# Nanobody variants against a Clp protease N-terminal domain-containing protein

A glutamate on one of the target's helices meets both a tyrosine and an arginine of the starting nanobody. Around it lie the target's last helix, a glycine-rich loop and a helix near the start of the chain. The target is a Clp protease N-terminal domain-containing protein from Alphaproteobacteria.

Target sequence: MFGRLKQNFKDMGTIKTLCEAAERIANEAQQKVPGAEHFVLAALELPDGSAMRVFRKLGISREAFAEALREQHRADLRRAGVSEAVIAGSERGVPPLPRPTTLYNAAPSGESLLKGLAALRKRGVSGPLSGVHVLEVVLAMQHGPTIRAFGQLGRDPASVMAATESEMVLAA

Starting nanobody: QLQLVESGGGLVQAGGSMRLSCAASGTIYNNIVGWHRQAPGKQRELVAKIYRSATVYDDSVKGRFTISRDNTKNTVYLQMNSLKVEDTAVYYCAAPDGYTPRYAYWGQGTQVTVSS

Co-folded model of the target and the binder:
Amino acid sequence: MFGRLKQNFKDMGTIKTLCEAAERIANEAQQKVPGAEHFVLAALELPDGSAMRVFRKLGISREAFAEALREQHRADLRRAGVSEAVIAGSERGVPPLPRPTTLYNAAPSGESLLKGLAALRKRGVSGPLSGVHVLEVVLAMQHGPTIRAFGQLGRDPASVMAATESEMVLAA
Amino acid sequence: QLQLVESGGGLVQAGGSMRLSCAASGTIYNNIVGWHRQAPGKQRELVAKIYRSATVYDDSVKGRFTISRDNTKNTVYLQMNSLKVEDTAVYYCAAPDGYTPRYAYWGQGTQVTVSS
């Protein structure tokens, strides 16, 4: 009983940290609200280190993953018919979007991630909420910019899931 | 409330093999399940643990023991090969509570005795 209360407080603090970091990261990338991919980048900043350990096991730097995400975003803009000149211009010298003054909002994939994190206890997942749990929830979506960025870096979904599961079992 | 029941223990000669089973009363796919053992006069120690397809082994059993699972039966197995007298212990399966990182659910234990 006591462990449940302490775990819930720690999880709420971690969720707040993730939301704040994900929002900042999205704004720096000229996106108004964070998607699941920005929460993955936020997870790499968490003090528990578990998401970074997965990335090290995969041989992927934060910088390489962030660049892969930028390339995926450029590809999305091209598919929407945005010209190369506009895409290139939007990346040069543009300051981060202003920080919102209202309560946190997320893109649909970011909302799905937050719901998945909140449901971890119903699934029987043990241990404090950590960066590896963000990876597990995002990978379970089986689509989106995160999956495509890993693929662009030569890591198929199975190998990323295996590294994530290995970290999950070690963290216990 | 998860319930765990071990079976498969008994007497075996050194060099032999044995498979332990841990039957769970509910879905274990999203749970870490570990095999632990307690030899006479010693503290209980982790032998192996599994999460989905990922596994961890104590160094003393690597290459000899294999942990596996059958999700359709909600059962975790410990295949023990090349058994040594020092493997003699009561073997327990355990799972953590989803609220804390500590193992909260324990089976009753099954005796494994390795004779020389």
């Amino acid at each position: 009983m006591f462990g449940r209360l302490k775990q819930n407080f720690k999880d709420m603090g971690t969720i707040k940290t993730l939301c704040e970091a994900a929002e900042r990261i999205a704004n720096e990338a000229q996106q108004k609200v964070p998607g699941a991919e920005h929460f993955v980048l936020a997870a790499l900043e968490l003090p528990d280190g578990s998401a970074m350990r997965v990335f090290r096991k995969l041989g992927i730097s934060r910088e390489a993953f962030a660049e892969a995400l930028r390339e995926q975003h450029r590809a999305d803009l091209r598919r929407a018919g945005v010209s190369e000149a506009v895409i290139a211009g939007s990346e040069r010298g543009v300051p981060p979007l202003p920080r919102p003054t209202t309560l946190y909002n997320a893109a649909p994939s970011g909302e799905s991630l937050l719901k998945g994190l909140a449901a971890l206890r119903k699934r029987g997942v043990s241990g404090p909420l950590s960066g590896v749990h963000v990876l597990e929830v995002v990978l379970a979506m089986q689509h989106g910019p995160t999956i495509r960025a890993f693929g662009q870096l030569g890591r198929d979904p199975a190998s990323v899931m295996a590294a994530t599961e290995s970290e999950m079992v070690l963290a216990a | 409330q998860l319930q765990l029941v071990e079976s498969g223990g008994g007497l075996v000669q050194a060099g032999g093999s044995m498979r332990l089973s841990c039957a769970a009363s509910g879905t274990i796919y999203n749970n870490i399940v570990g095999w632990h053992r307690q030899a006479p006069g010693k503290q209980r120690e982790l032998v192996a643990k599994i999460y989905r397809s990922a596994t961890v082994y104590d160094d003393s059993v690597k290459g000899r023991f294999t942990i596996s699972r059958d999700n359709t039966k909600n059962t975790v197995y410990l295949q023990m090969n090349s058994l040594k007298v020092e493997d003699t212990a009561v073997y327990y399966c355990a799972a953590p509570d989803g609220y804390t990182p500590r193992y909260a659910y324990w089976g009753q234990g099954t005796q494994v005795t390795v004779s020389s």

All structures and outcomes here are computed, and none has been tested experimentally. Numbering is sequential along each chain and follows no antibody scheme. Every edit is to the binder, and each variant is built from and compared with the running best, initially the starting nanobody.

## The last helix and its surroundings

What is the verdict on K49->Y/G98->Q?

Prediction: Strongly detrimental. In the starting binder, K49 of CDR2 rests against target V169 and hydrogen-bonds to the backbone of V169 and A172. The backbone of G98, in CDR3, bonds to target R121. The variant has no reliable pose, so its contacts are unknown. Losing the lysine's amine or the glycine's flexibility could each be costly, and neither edit is kept.

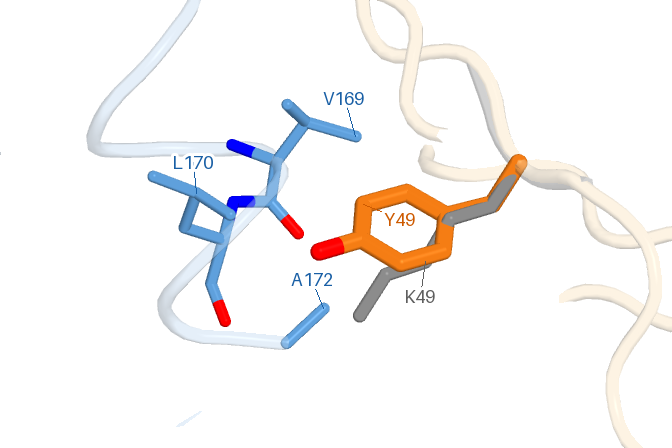
K49->Y laid onto the earlier pose, with the old side chain gray, the new one orange, and target V169, L170 and A172 blue. Each close-up shows one of several predicted models, with close polar atoms joined by dashes; some don't hold up in repeat predictions, and the text doesn't count them.

What does R52->L/A54->V do to binding?

Prediction: Decline, and a large one. In CDR2, R52 forms a salt bridge with target E136 and lies against E165, despite the like charge of target R123 nearby. Binder A54 fits against target E165 and V169. The variant cannot be placed with confidence. Leucine cannot form the salt bridge and valine may crowd the helix, but their effects cannot be separated. Both are dropped.

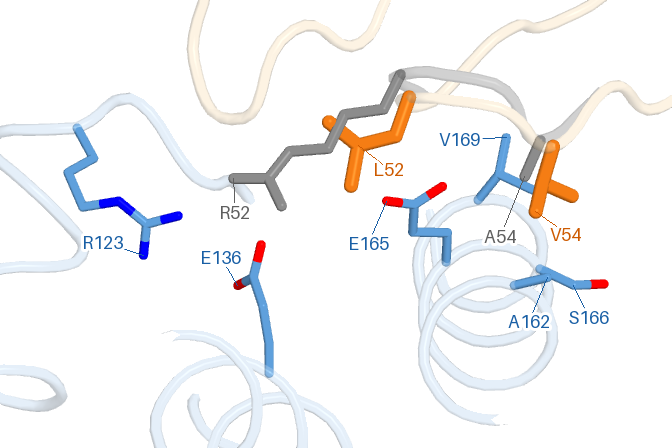
R52->L/A54->V laid onto the earlier pose, near target R123, E136, E165 and V169.

Is binding impaired by Y51->F?

Prediction: Yes, impaired. Y51 of CDR2 sets its ring against target E165, M168 and V169 and hydrogen-bonds to E136. Phenylalanine keeps the ring but lacks the hydroxyl, and no dependable pose emerges. This suggests that the bond to E136 helps hold the starting interface together. Y51 stays.

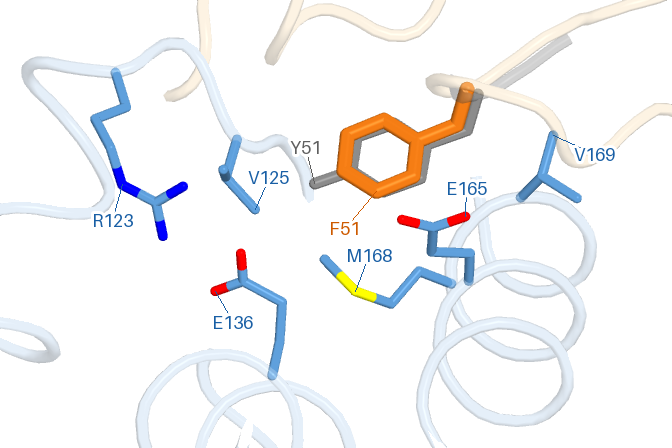
Y51->F among target E136, E165, M168 and V169.

Hypothetically, would K49->I make this nanobody bind worse or better?

Prediction: Worse. Lysine's amine suits the end of a helix, where backbone carbonyls are left exposed, as around target V169. Isoleucine offers hydrophobic surface but no side-chain hydrogen bond. The variant's pose is uncertain, so this explanation is an inference, but changing position 49 alone is enough to hurt. The edit is discarded.

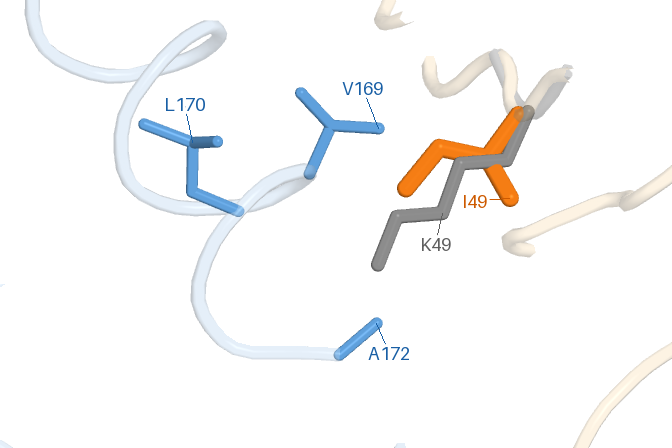
K49->I laid onto the earlier pose beside target V169, L170 and A172.

What is the verdict on Y51->M/G98->Y?

Prediction: Highly detrimental. Methionine removes both the CDR2 ring that lies on the target's last helix and the hydroxyl that reaches target E136. In CDR3, tyrosine adds bulk where the binder's backbone approaches target R121. Either edit could be responsible, and there is no trustworthy pose to consult. Neither is carried forward.

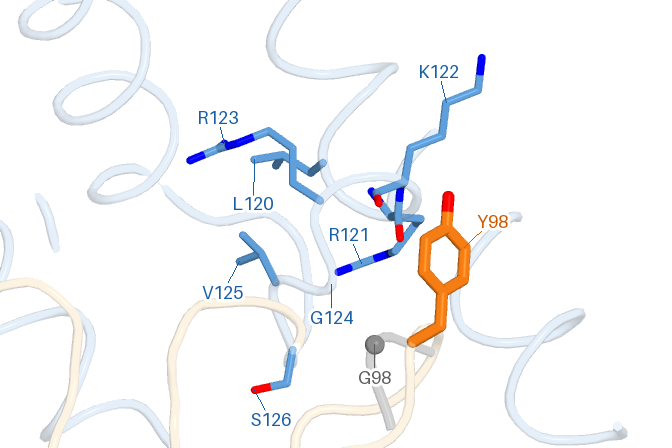
G98->Y laid onto the earlier pose, with the target stretch from L120 to S126.

Which word describes the binding consequence of I32->L?

Prediction: Decline, by a wide margin. I32 of CDR1 touches A172, the last residue of the target chain. Leucine has the same size and similar hydrophobicity, yet the variant finds no convincing pose. Isoleucine's branch next to the backbone may matter for local shape, though the contacts do not explain so large a loss. I32 remains.

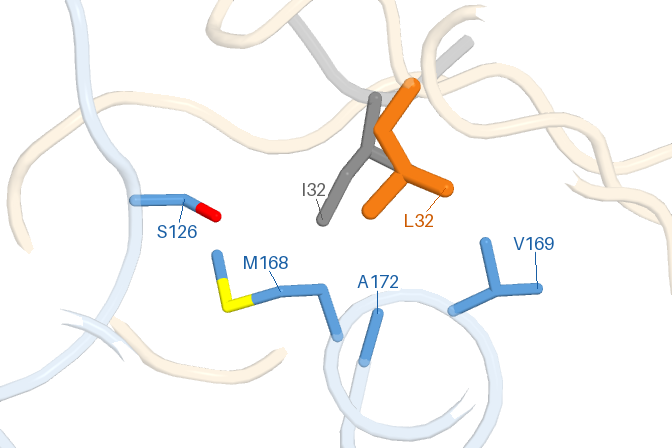
I32->L with target S126, M168, V169 and A172.

Does Y51->H/R52->H impair binding?

Prediction: Yes, severely. These CDR2 neighbors both engage target E136, one through a hydrogen bond and the other through a salt bridge. Histidine is shorter than either and mostly uncharged at neutral pH, so it plausibly serves the glutamate poorly. The variant's placement is unresolved, and the starting nanobody is still the running best.

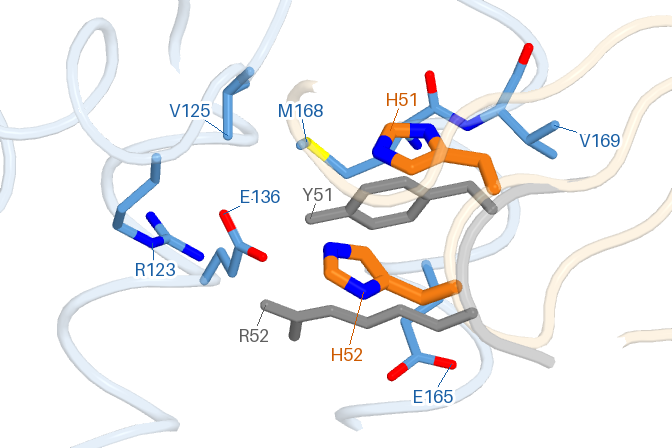
Y51->H/R52->H laid onto the earlier pose, near target R123, E136, E165 and V169.

## The glycine-rich loop and the neighboring glutamate

Would N31->Q/P101->N make binding worse or better?

Prediction: Better. N31 of CDR1 only grazes target G124, and Q31 makes similarly faint contact with G124 and S126. In CDR3, P101 brushes target G127, whereas N101 settles against G127 and P128. Replacing a rigid proline may let CDR3 follow the target loop more closely, although neither edit is tested alone. Both enter the running best.

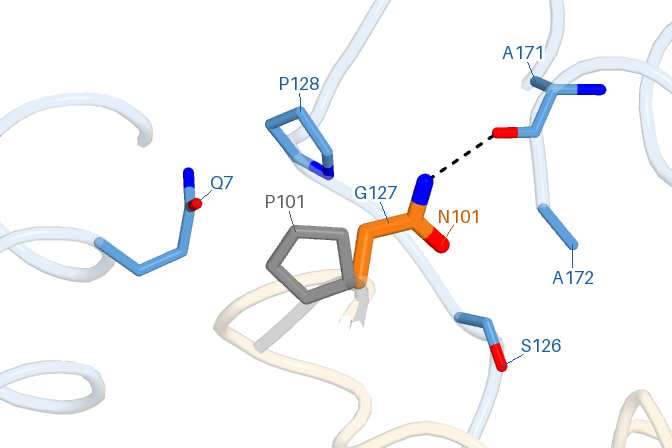
P101->N with target S126, G127, P128 and A171.

What is the verdict on Y51->F in this new background?

Prediction: Neutral. F51 gives up the hydrogen bond and packing with target E136 but still lies against E165, M168 and V169. Binder R52 now packs against E136. The same edit hurts the starting nanobody, so the hydroxyl seems to matter less when the interface has other support. With no clear gain, the running best keeps Y51.

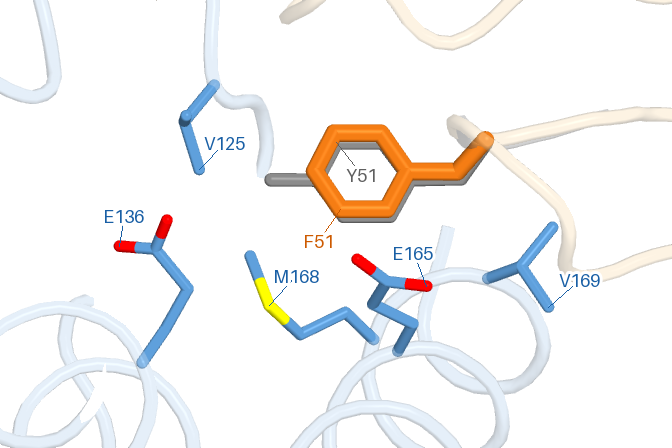
Y51->F beside target V125, E136, E165, M168 and V169.

## The end of the target chain

What does Y103->W mean for binding?

Prediction: Improvement. Y103 of CDR3 has no consistent contact with the target, while the larger tryptophan reaches A172. Binder P96 also gains contact with target A172, binder N101 meets A171, and the backbone of binder S53 bonds to E165. Binder N30, V56 and Y99 lose their packing against target R123, V169 and R121, respectively. Better coverage of the terminal alanines appears to outweigh those losses, and W103 is carried forward.

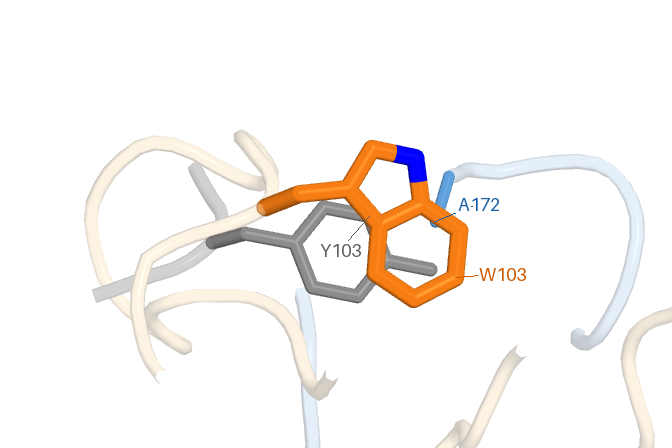
Y103->W next to target A172.

Is binding impaired by K49->F?

Prediction: Yes, greatly. In the running best, K49 lies against target V169 and bonds to its backbone. The variant adopts a different pose, with F49 against target N8, F9 and M12, so these contacts are not additions to the existing interface. As with tyrosine and isoleucine here, the missing amine may leave the end of the helix poorly anchored. K49 is retained.

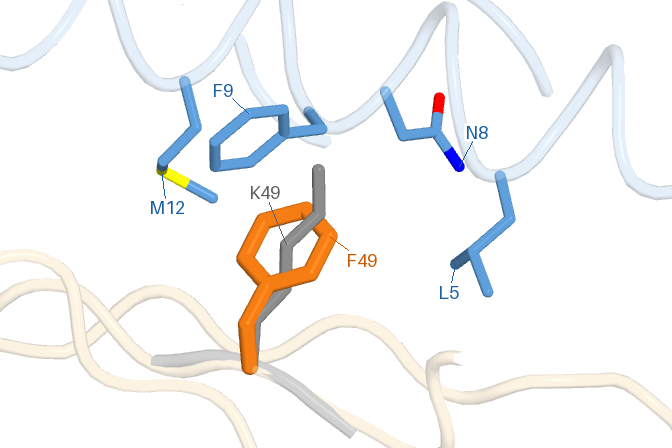
K49->F with the old binder laid onto the new pose, near target L5, N8, F9 and M12.

## CDR3 along the first helix and the loop

Hypothetically, would Y99->W make binding worse or better?

Prediction: Worse. Y99 of CDR3 hydrogen-bonds to target R4 and rests against R4 and Q7. W99 touches R4, N8 and R121 without that bond. Binder V56 gains packing and P96 trades target A172 for S126, but N30 loses target V125 and G98 loses its backbone bond to target G127. The bulkier ring may disturb the fit along the target loop. It is not kept.

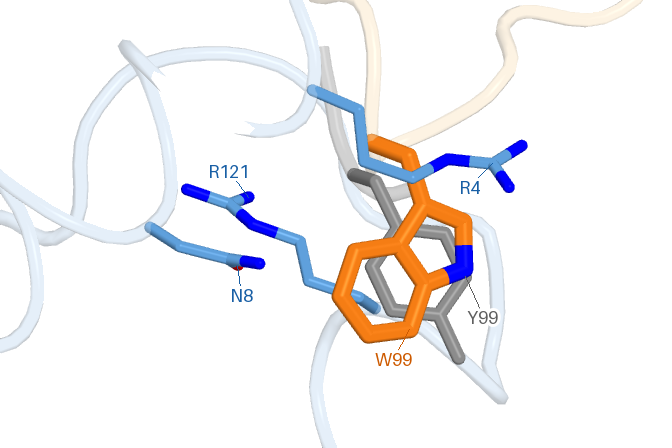
Y99->W with the old binder laid onto the new pose, near target R4, N8 and R121.

What is the verdict on Y99->N?

Prediction: Detrimental. The short asparagine only skims target G3, R4 and Q7. Binder V56 gains contact with target V169 and L170, but P96 leaves target A172, and the bonds from binder S53 to target E165 and from binder N101 to target A171 disappear. Like tryptophan, asparagine loses the bond to R4, which may matter in this background. Y99 stays.

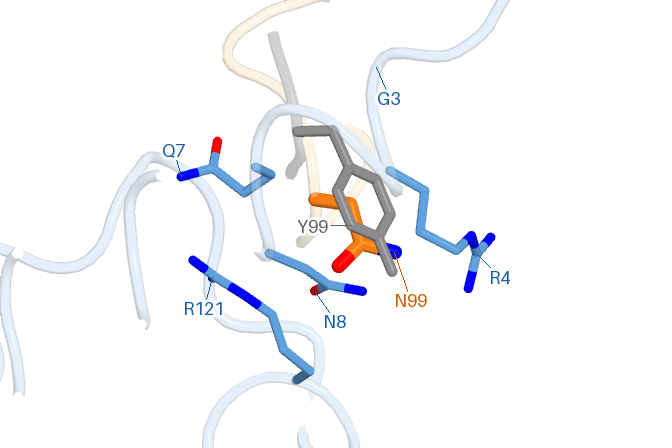
Y99->N near target G3, R4, Q7 and N8.

Which word sums up the effect of P96->T on binding?

Prediction: Improvement. P96 of CDR3 touches target A172, whereas T96 hydrogen-bonds to target S126. Binder N101 also bonds to S126, binder N30 pairs with it backbone to backbone, and I32 gains contact with target V169. In exchange, Y51 stops packing against target E136, Y99 loses its bond to target R4, and N101 loses its bond to target A171. Threonine's hydroxyl and freer backbone plausibly support a polar network around S126. T96 joins the running best.

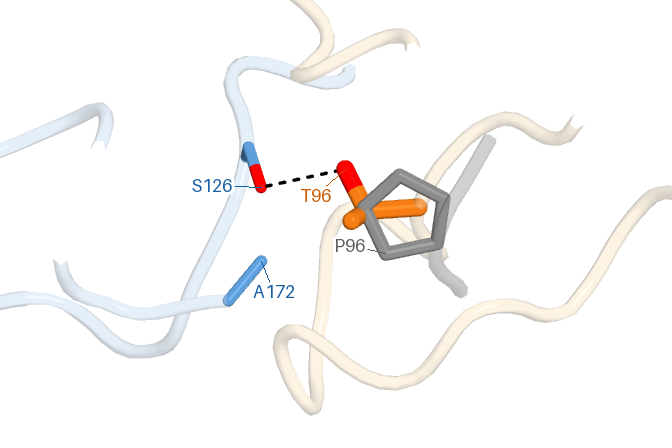
P96->T with target S126 and A172.

## The acidic patch

Does R52->Y impair binding?

Prediction: Yes, heavily. Tyrosine preserves this CDR2 position's packing against target E165 but cannot replace the salt bridge to E136. Since the packing survives, the positive charge is probably what counts between these glutamates. That reading also fits the paired edits that put leucine or histidine here. R52 is retained.

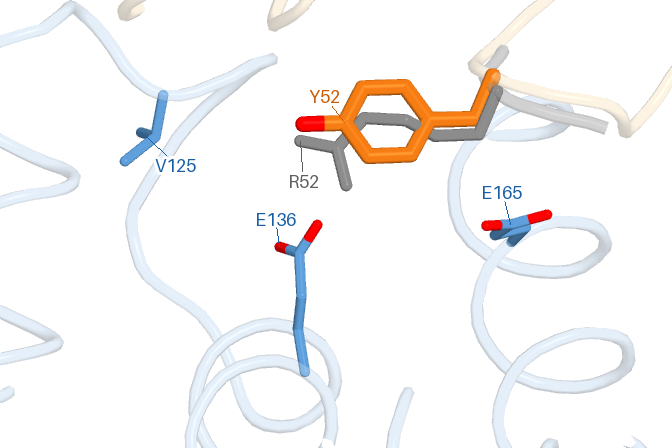
R52->Y beside target V125, E136 and E165.

## Around the tip of CDR3

Would G98->A/Y99->Q make binding worse or better?

Prediction: Neither better nor worse. A98 keeps the backbone bond to target G127, loses the one to R121 and touches G124. Q99 exchanges packing against target R4 and Q7 for a hydrogen bond to N8, while binder N101 loses contact with target A171. Gains and losses appear to balance, and the running best is unchanged.

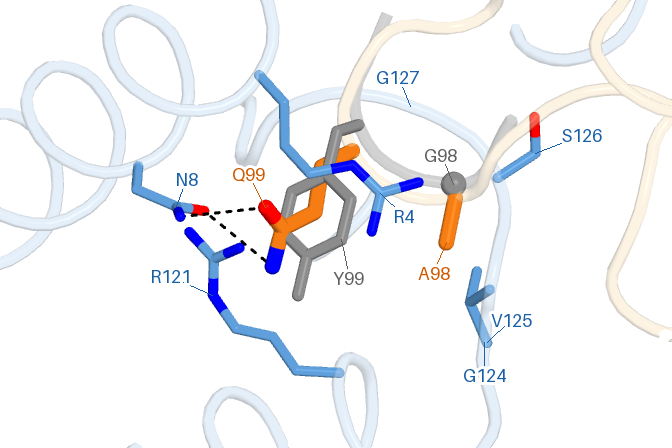
G98->A/Y99->Q with target R4, N8, R121, G124 and G127.

What is the verdict on I32->A/Y99->D?

Prediction: Strongly detrimental. I32 of CDR1 fills the space among target S126, V169 and A172, whereas alanine scarcely reaches S126 and A172. D99 forms a salt bridge with target R4. Binder K49 and V56 gain contacts with target L170, but Y51 loses its bond to target E136. Binder N101 shifts a hydrogen bond from target G127 to A171 and loses its packing there. Given the leucine result, losing I32 is a likely cause, though the aspartate cannot be cleared. Both edits are dropped.

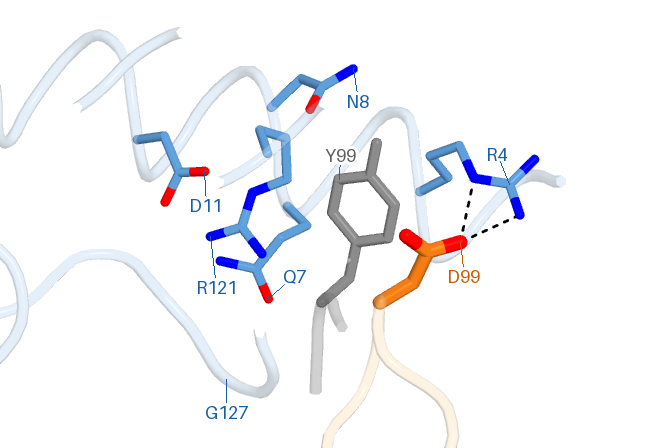
Y99->D near target R4, Q7, N8 and D11.

What is the binding consequence of Y99->A?

Prediction: None, or close to it. Alanine still touches target R4 but no longer reaches Q7. The ring therefore seems dispensable in this background, where Y99 already lacks its hydrogen bond to R4. The tryptophan and asparagine variants precede T96, which may explain their different outcomes. The running best keeps Y99.

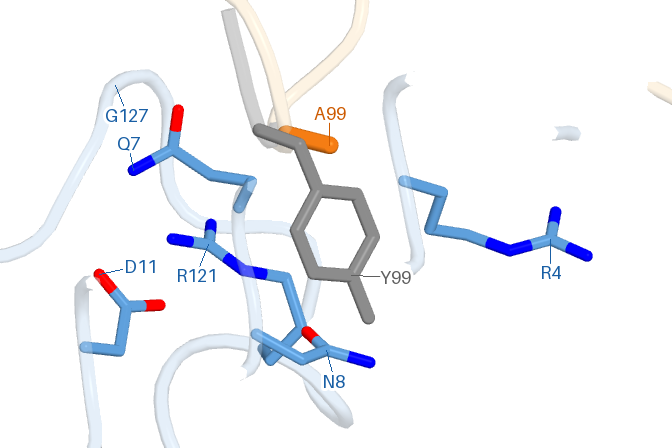
Y99->A with target R4, Q7, N8 and R121.

## The whole interface

The best design overall carries N31->Q/P96->T/P101->N/Y103->W and is predicted to be far better than the start, with a confidently modelled interface.

Final nanobody: QLQLVESGGGLVQAGGSMRLSCAASGTIYNQIVGWHRQAPGKQRELVAKIYRSATVYDDSVKGRFTISRDNTKNTVYLQMNSLKVEDTAVYYCAATDGYTNRWAYWGQGTQVTVSS

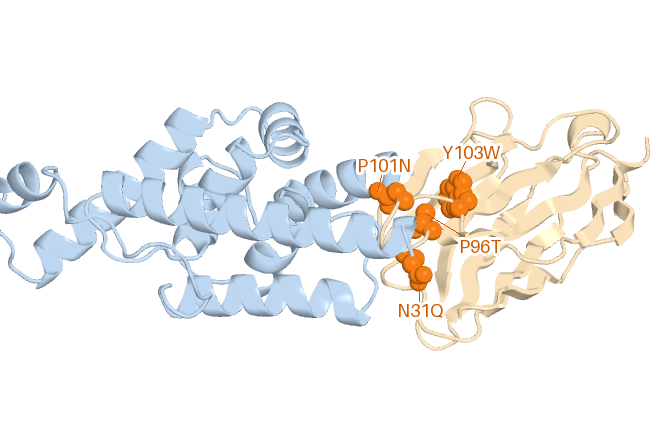
The final complex, with the target pale blue, the binder pale orange, and side chains that differ from the start as orange spheres.

What does this target want from a binder?

The predictions favor a CDR2 that matches the last helix and the acidic patch. That means lysine at 49 for the backbone of target V169, arginine at 52 for target E136, and an aromatic ring at 51 against target E165, M168 and V169. The ring's hydroxyl helps in one background and is optional in another. In CDR1, they favor isoleucine at 32, fitted between the target's loop and chain end.

In CDR3, they favor small polar side chains along the target loop, with threonine at 96 and asparagine at 101 bonding to target S126, although N101 is only introduced together with Q31. Tryptophan at 103 supplies a broad surface for target A172. Glycine at 98 offers backbone bonds to target R121 and G127, while position 99 tolerates alanine once T96 is present.

The predictions argue against removing the positive side chain at 49 or 52, reshaping or shrinking I32, and using tryptophan or asparagine at 99, at least alongside P96. They also caution against judging a variant by one new contact, since even an added salt bridge can accompany a much poorer design.